# Shaping a helical minibinder against a Leviviricetes coat protein

The target was a coat protein from the Leviviricetes, a class of RNA viruses that infect bacteria. The site lay across several of its strands and the neighbouring loops, and a 66-residue minibinder met it with the first two of its three helices. All structures and outcomes here were computed, so the effects on binding, however reasonable, remain unmeasured predictions.

Target sequence: MSFAKPLVINYAAGTKTLPMINQDSYGSEYYLRESTQEFRMKIRHSKETPTKTGSQMLRHNVELTRTVFGADGAADVVQQAYLIYRHGYRDDIDDAAELGASLTGLMVEARFQDLGAWLS

Starting binder: DELAEEYIIAGRQLVASFLENGLPEAEFRKIMEFLLKNFREDFGGKKQEVYDELRRLYQEALEAAQ

Here is the predicted structure of the unmutated complex.
């Protein structure tokens, strides 16, 4: 199982379907252009520099960007949401995934509204 | 079946991006070729009717842009 190649995300009261536009050994990129906006998803993996004791983290970035095109010379409006997920390269993948799932399960729309209202 | 339908949705959105929403032809070709390649990776030779529909969408969009 992996990320779907047309990637479907929930957005507002519907969905957006982002076809893949690039892929290599370290990640993928997905893109949808609409009349007044565009969506871009980037998924990247990397191996962080090992510590002096030999520990090494794997790093996974998932970035979603929405750009609303400016009209009449106005600047574009850009919104971004990132997930950065790190675990030891020797960690049990299923065990490590529980932390990521816990964070994303908390972060529903109401929590993002709370963040915007400067609540914590 | 649901994945094949998502491919059709993606193909139709790509056509609209190209013909209506300012996506340059070079980018449209690149992304559509990627979509077709990804379809084959997911389905192999199965769902040929859906693959043919994707190719039809591609060809018709290029003709419409002339």
């Amino acid at each position: 199982m992996s990320f779907a190649k047309p990637l479907v995300i929930n957005y507002a009261a519907g969905t957006k379907t982002l076809p893949m536009i690039n892929q290599d050994s370290y990640g993928s990129e997905y893109y949808l252009r609409e009349s007044t906006q565009e969506f871009r998803m980037k998924i990247r993996h990397s191996k962080e520099t090992p510590t002096k004791t030999g520990s090494q983290m794997l790093r996974h970035n998932v970035e979603l960007t929405r750009t609303v095109f400016g009209a009449d010379g106005a600047a574009d409006v850009v919104q971004q949401a990132y997930l950065i997920y790190r675990h030891g390269y020797r960690d049990d993948i299923d065990d490590a995934a529980e932390l990521g799932a816990s964070l994303t399960g908390l972060m529903v729309e109401a929590r993002f509204q709370d963040l915007g209202a400067w609540l914590s | 079946d649901e994945l094949a339908e998502e491919y059709i949705i993606a193909g139709r959105q790509l056509v609209a991006s190209f013909l209506e929403n300012g996506l340059p032809e070079a980018e449209f070709r690149k992304i559509m070729e990627f979509l077709l390649k990804n379809f084959r990776e997911d389905f192999g030779g199965k769902k040929q009717e859906v693959y043919d529909e994707l190719r039809r969408l591609y060809q018709e969009a290029l003709e419409a842009a002339q």

Each round altered the working design, the best so far, and was compared with it.

## Round 1: Y7A and N21A

Y7A and N21A, both in helix 1, made the modelled interaction far weaker and left no reliable pose. Binder Y7 had rested on target P6, while binder N21 lay against target E34 and S35 and hydrogen-bonded through its backbone to R33. Alanine retains the backbone, so lost side-chain contact at either position was the likelier cause.

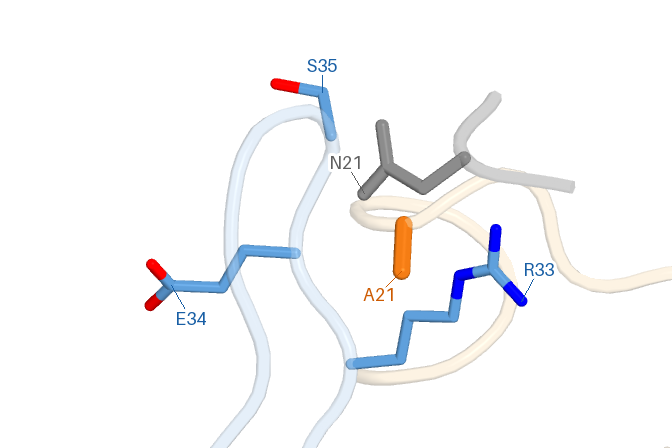
N21A beside target R33, E34 and S35, with the old side chain gray, the new one orange and target residues blue. These views use one predicted model apiece and draw its polar contacts as dashes; the text follows the consensus of the predictions, so the two can differ.

## Round 2: L14E and N38T

With L14E in helix 1 and N38T in helix 2, the modelled interaction weakened sharply. Binder L14 had covered target P19, and binder N38 had touched target K5. No dependable pose emerged, perhaps because a charged carboxylate is a poor partner for a nonpolar proline ring.

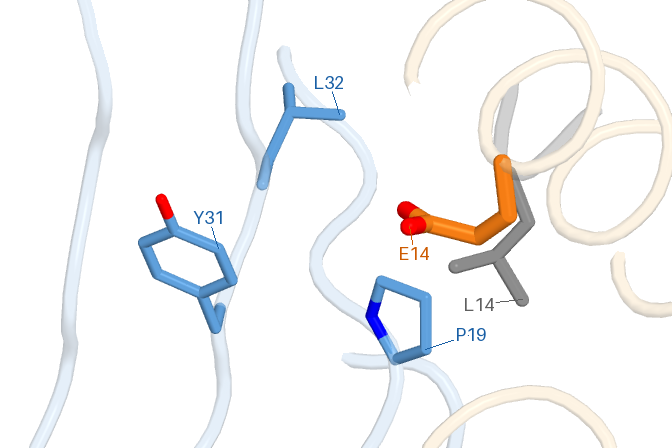
L14E near target P19, Y31 and L32.

## Round 3: I31L and L35M

The helix 2 pair I31L and L35M also weakened the modelled interaction greatly, leaving the binder's placement uncertain. Binder I31 had sat against target P19 and I21, whereas binder L35 only grazed P6 and P19. Both replacements were hydrophobic, so altered shape may have mattered.

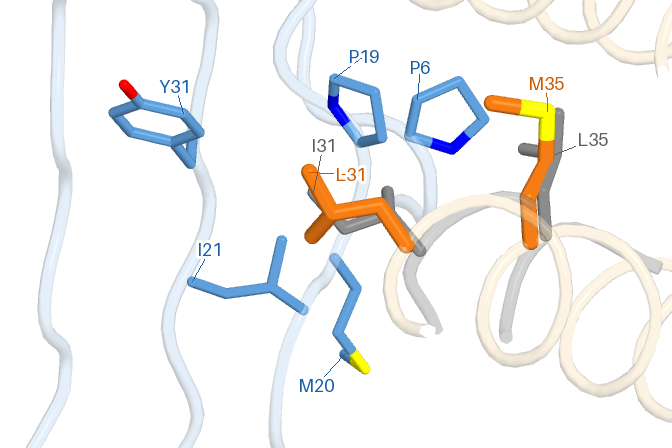
I31L and L35M near target P6, P19, I21 and Y31.

## Round 4: N38S and R56Q

N38S and R56Q gave a weaker modelled interaction, again without a trustworthy pose. Serine may have been too short to reach target K5 as binder N38 had. Binder R56, in helix 3, had made no lasting target contact, though an indirect effect remained possible.

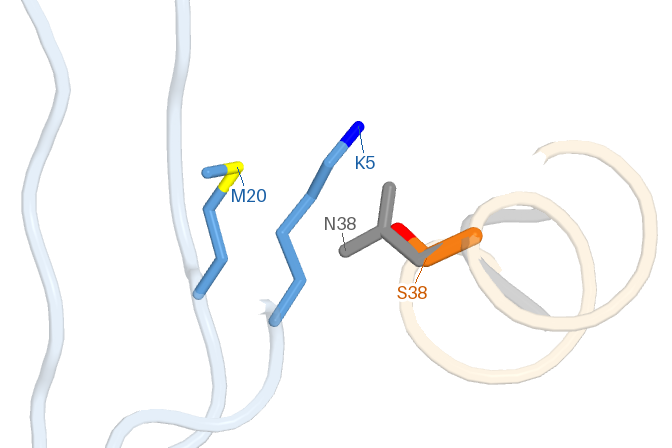
N38S near target K5 and M20.

## Round 5: L14M and I31H

The modelled interaction grew stronger with L14M and I31H, and both entered the working design. Binder M14 kept leucine's contact with target P19. Binder H31 stayed against target I21 but traded P19 for Y31. Binder A10 also gained contact with target P19, and binder L23 with target R33. Flexible methionine may have fitted the proline better, or histidine's ring may have suited the tyrosine.

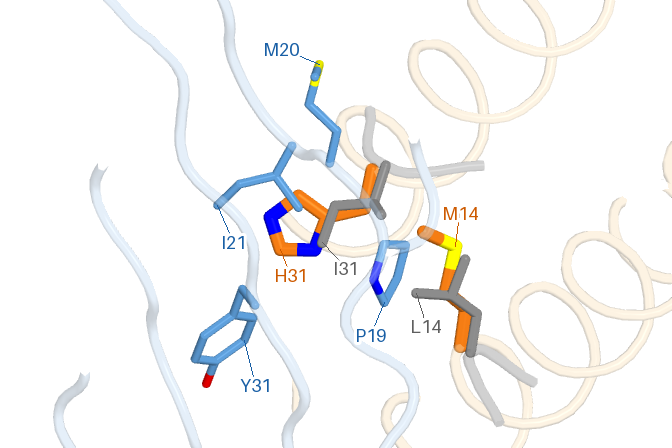
I31H and L14M with target P19, I21 and Y31.

## Round 6: F34W and E41R

F34W with E41R, both in helix 2, left the modelled interaction much weaker and the pose unresolved. Binder F34 had spanned target M20, I21, N22 and Q23, where tryptophan might not fit. Binder E41 had formed a salt bridge with target K5 in the starting design, and arginine would be expected to repel that lysine.

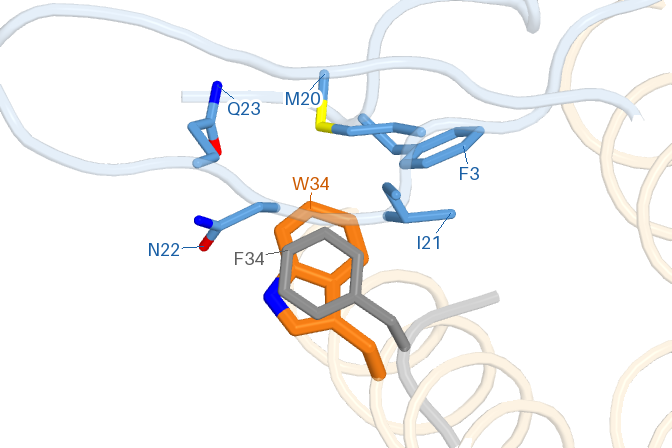
F34W beside target M20, I21, N22 and Q23.

## Round 7: I9A and N21Y

A far weaker modelled interaction followed I9A and N21Y, with no credible pose. Alanine removed most of the side chain that binder I9 had laid on target T17. Tyrosine replaced the compact amide of binder N21 with a large ring, possibly crowding target R33, E34 and S35.

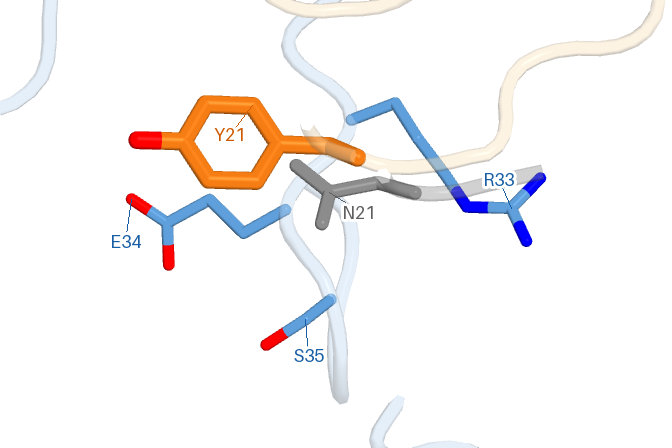
N21Y beside target R33, E34 and S35.

## Round 8: F34L and E41R

Pairing F34L with E41R weakened the modelled interaction severely, and no firm placement was found. Leucine lacks the flat face that binder F34 had presented to target M20 through Q23. Because E41R also appeared in round 6, however, the charge reversal alone could have explained both results.

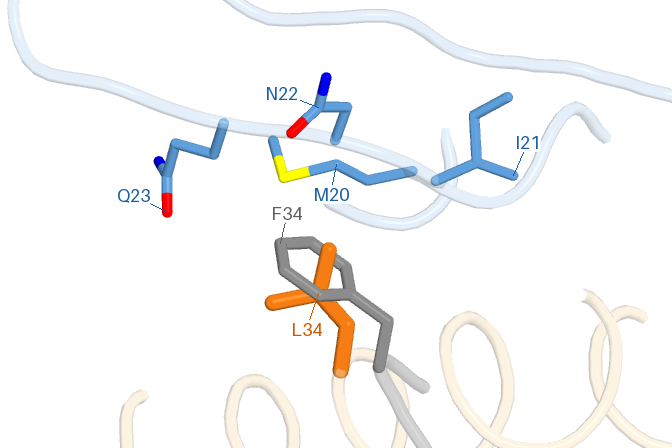
F34L beside target M20, I21, N22 and Q23.

## Round 9: Y7D and D42T

Y7D and D42T made the modelled interaction much weaker, without a settled pose. Binder Y7 had leaned on target K5 and P6 and hydrogen-bonded to the K5 backbone, contacts a short aspartate could hardly reproduce. D42T removed a negative charge from helix 2 that had just brushed the same lysine.

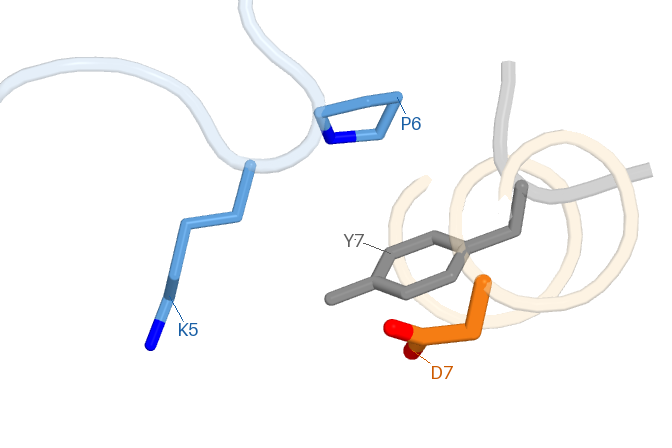
Y7D near target K5 and P6.

## Round 10: Y7F and G22L

The modelled interaction became far weaker with Y7F and G22L, and the pose was unreliable. Phenylalanine kept the ring of binder Y7 but lacked its hydrogen-bonding hydroxyl. Binder G22 had only skimmed target R33, yet loop glycines often adopt backbone angles that leucine resists, so either change could have been responsible.

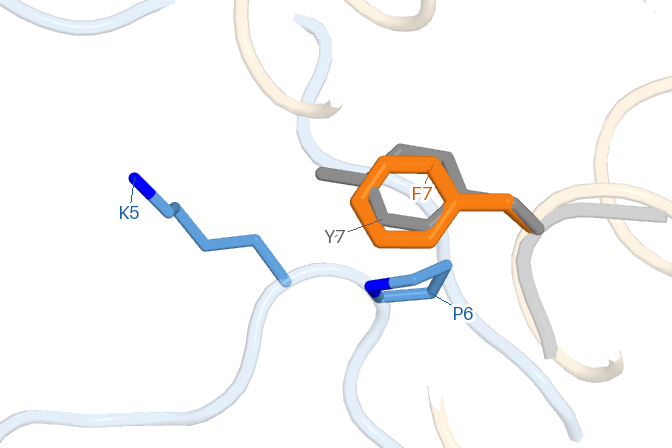
Y7F near target K5 and P6.

## Round 11: L3M and A10F

L3M and A10F, in helix 1, weakened the modelled interaction drastically and yielded no convincing pose. Binder L3 had scarcely reached target P6, but binder A10 nestled against both P6 and P19. A phenyl ring probably needed more room than the two prolines allowed.

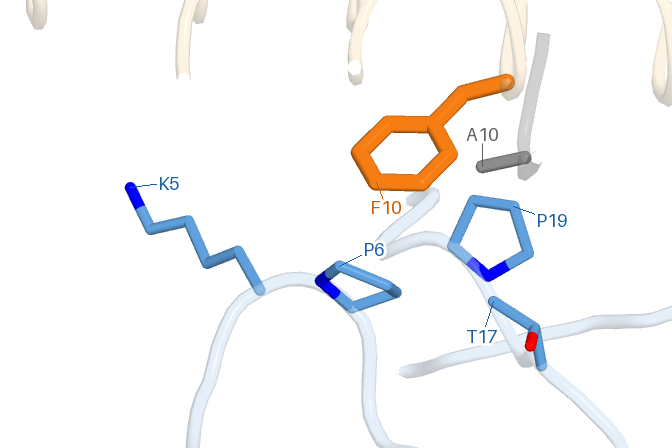
A10F near target K5, P6, T17 and P19.

## Round 12: M32F and R55Q

M32F in helix 2 and R55Q in helix 3 strengthened the modelled interaction, and the working design took on both. Neither position held a steady contact with the target before or after, so the contacts did not explain the gain. An effect on the binder's own fold was conceivable.

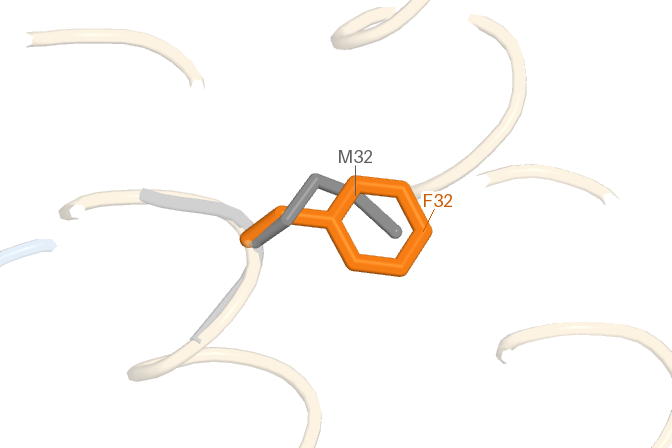
M32F, with no target residue close enough to be drawn.

## Round 13: Q13K and F34Y

Q13K and F34Y produced a much weaker modelled interaction and no dependable pose. Binder Q13 had hydrogen-bonded to the backbone of target T17 and touched L32, a role lysine might fill poorly. Tyrosine added a hydroxyl to binder F34's ring, which could have been hard to accommodate against target M20 through Q23.

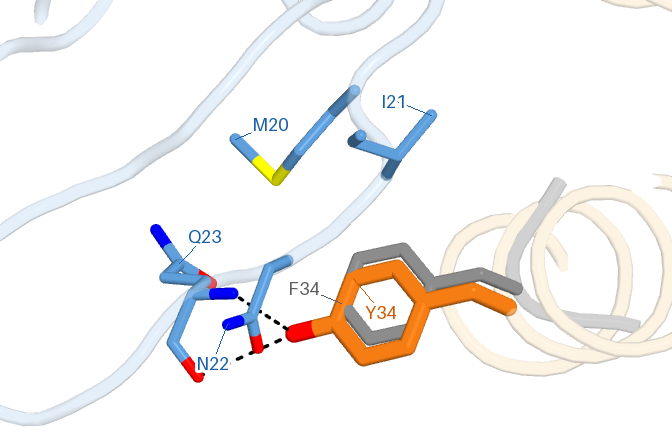
F34Y beside target M20, I21, N22 and Q23.

## Round 14: S17Y and L35D

After S17Y and L35D, the modelled interaction was far weaker and the pose uncertain. Binder S17 had hydrogen-bonded to the backbone of target R33, a close approach that tyrosine would probably obstruct. Aspartate at binder position 35 put a charge where leucine had lightly touched target P6 and P19.

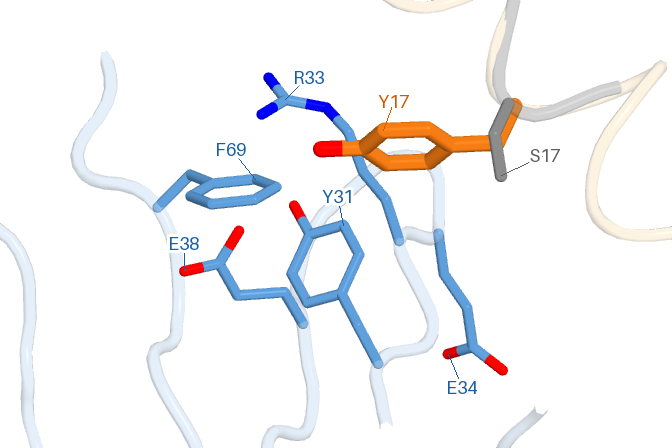
S17Y, with the variant laid onto the earlier design's pose, near target Y31, R33 and E34.

## Round 15: E6G and K46E

E6G and K46E made the modelled interaction far stronger, and both were carried forward. Binder E6 had pressed on target P6 and V8, whereas glycine only grazed K5 and P6. Loop position 46 of the binder had no steady target contact in either form.

Neighbouring contacts shifted as well. Binder Y7 gave up its packing on target K5 and P6 and its bond to the K5 backbone, hydrogen-bonding to the lysine's side chain instead. Binder Q13 reached target P19, and binder N21 gained a hydrogen bond to the backbone of target R33. Removing the glutamate may have let helix 1 settle differently, although K46E could also have contributed.

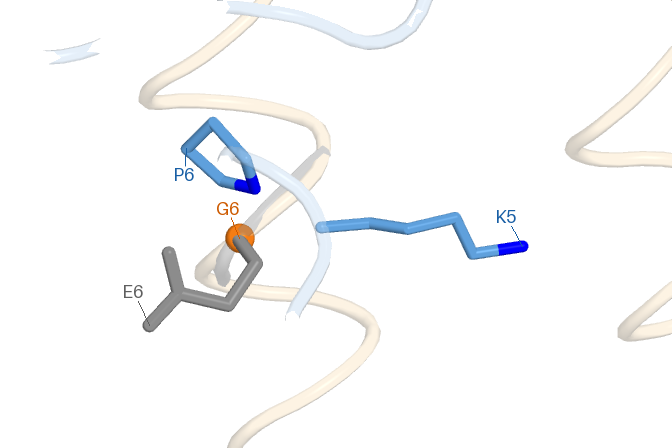
E6G near target K5 and P6, with the old binder laid onto the new pose.

## Round 16: A16K and K47H

A16K and K47H left the modelled interaction essentially unchanged and were not kept. Neither binder position, one in helix 1 and one in a loop, engaged the target consistently with either side chain.

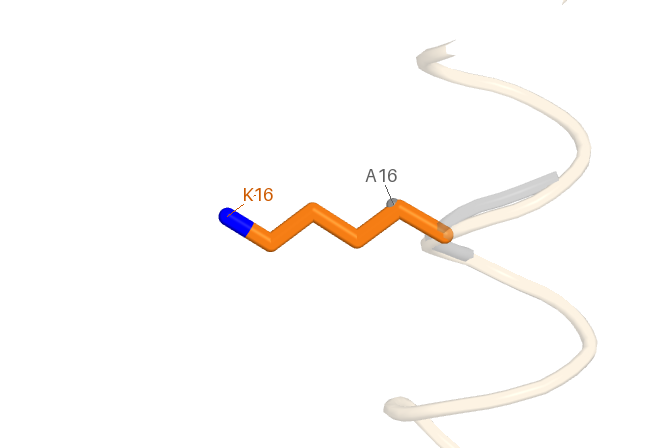
A16K, with no target residue near enough to be shown.

## Round 17: L3R and F34N

With L3R and F34N, the modelled interaction weakened greatly. Binder F34 had covered four target residues, M20 through Q23, but asparagine reached only I21, and binder N38 lost its hydrogen bond to target K5. Arginine at binder position 3 also lost leucine's faint contact with K5. The shrunken packing surface seemed the likelier cause.

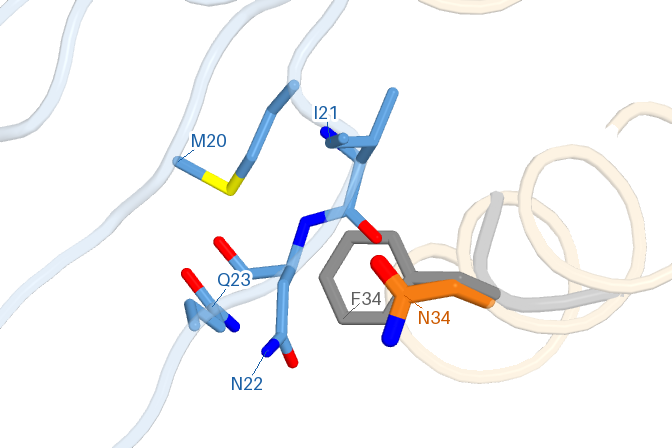
F34N beside target M20, I21, N22 and Q23.

## Round 18: N21D and L23F

N21D and L23F resulted in a far weaker modelled interaction. Binder N21 had hydrogen-bonded to target R33 and S35 and lain along R33 through S35, but aspartate merely touched S35. Unlike asparagine, its side chain cannot donate a hydrogen bond, and it might have been repelled by target E34.

In the binder's loop, F23 kept leucine's contact with target Y31 and added R33. However, binder S17 lost its bond to the R33 backbone, binder Q13 left target P19, and binder Y7 reverted to its earlier contacts with target K5 and P6.

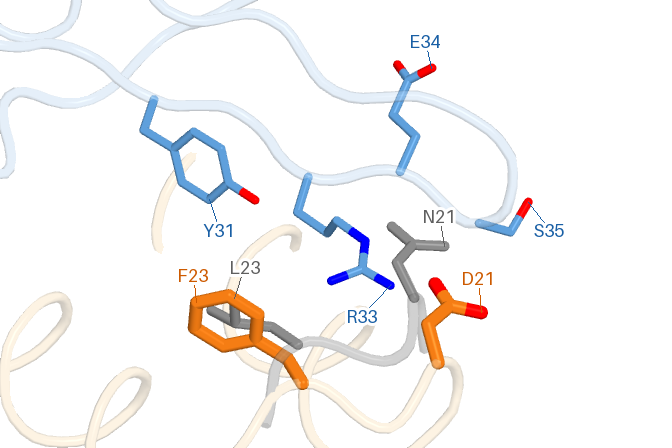
N21D and L23F with target Y31, R33, E34 and S35.

## The best design and what the target favored

The best design came from round 15 and carried E6G, L14M, I31H, M32F, K46E and R55Q. Its modelled interaction was far stronger than that of the starting binder, and its interface was predicted with confidence.

Final binder: DELAEGYIIAGRQMVASFLENGLPEAEFRKHFEFLLKNFREDFGGEKQEVYDELQRLYQEALEAAQ

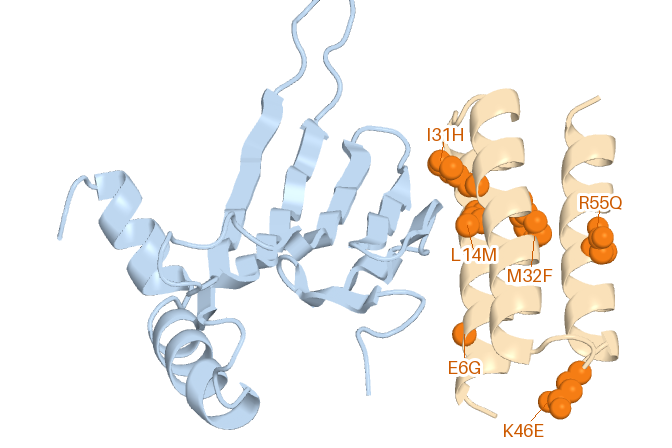
The whole final complex, with the target pale blue, the binder pale orange and side chains that differ from the start as orange spheres.

Since substitutions came in pairs, each positional preference was an inference. The predictions favored close packing around target P6 and P19, supplied by binder I9, a small A10, Q13 and a nonpolar M14. They favored phenylalanine at binder position 34 across target M20 through Q23, with binder H31 against target I21 and Y31, and binder L23 also on Y31.

Polar contacts flanked this patch. Binder S17 and N21, both compact and neutral, hydrogen-bonded to the target backbone at R33, and N21 also at S35. Target K5 received hydrogen bonds from binder Y7 and N38 and a salt bridge from binder D42, while nearby binder position 6 fared well as glycine.

The predictions disfavored designs with bulky rings at binder positions 10, 17 or 21, acidic side chains at 7, 14, 21 or 35, arginine at 41, or any of the replacements tried for F34.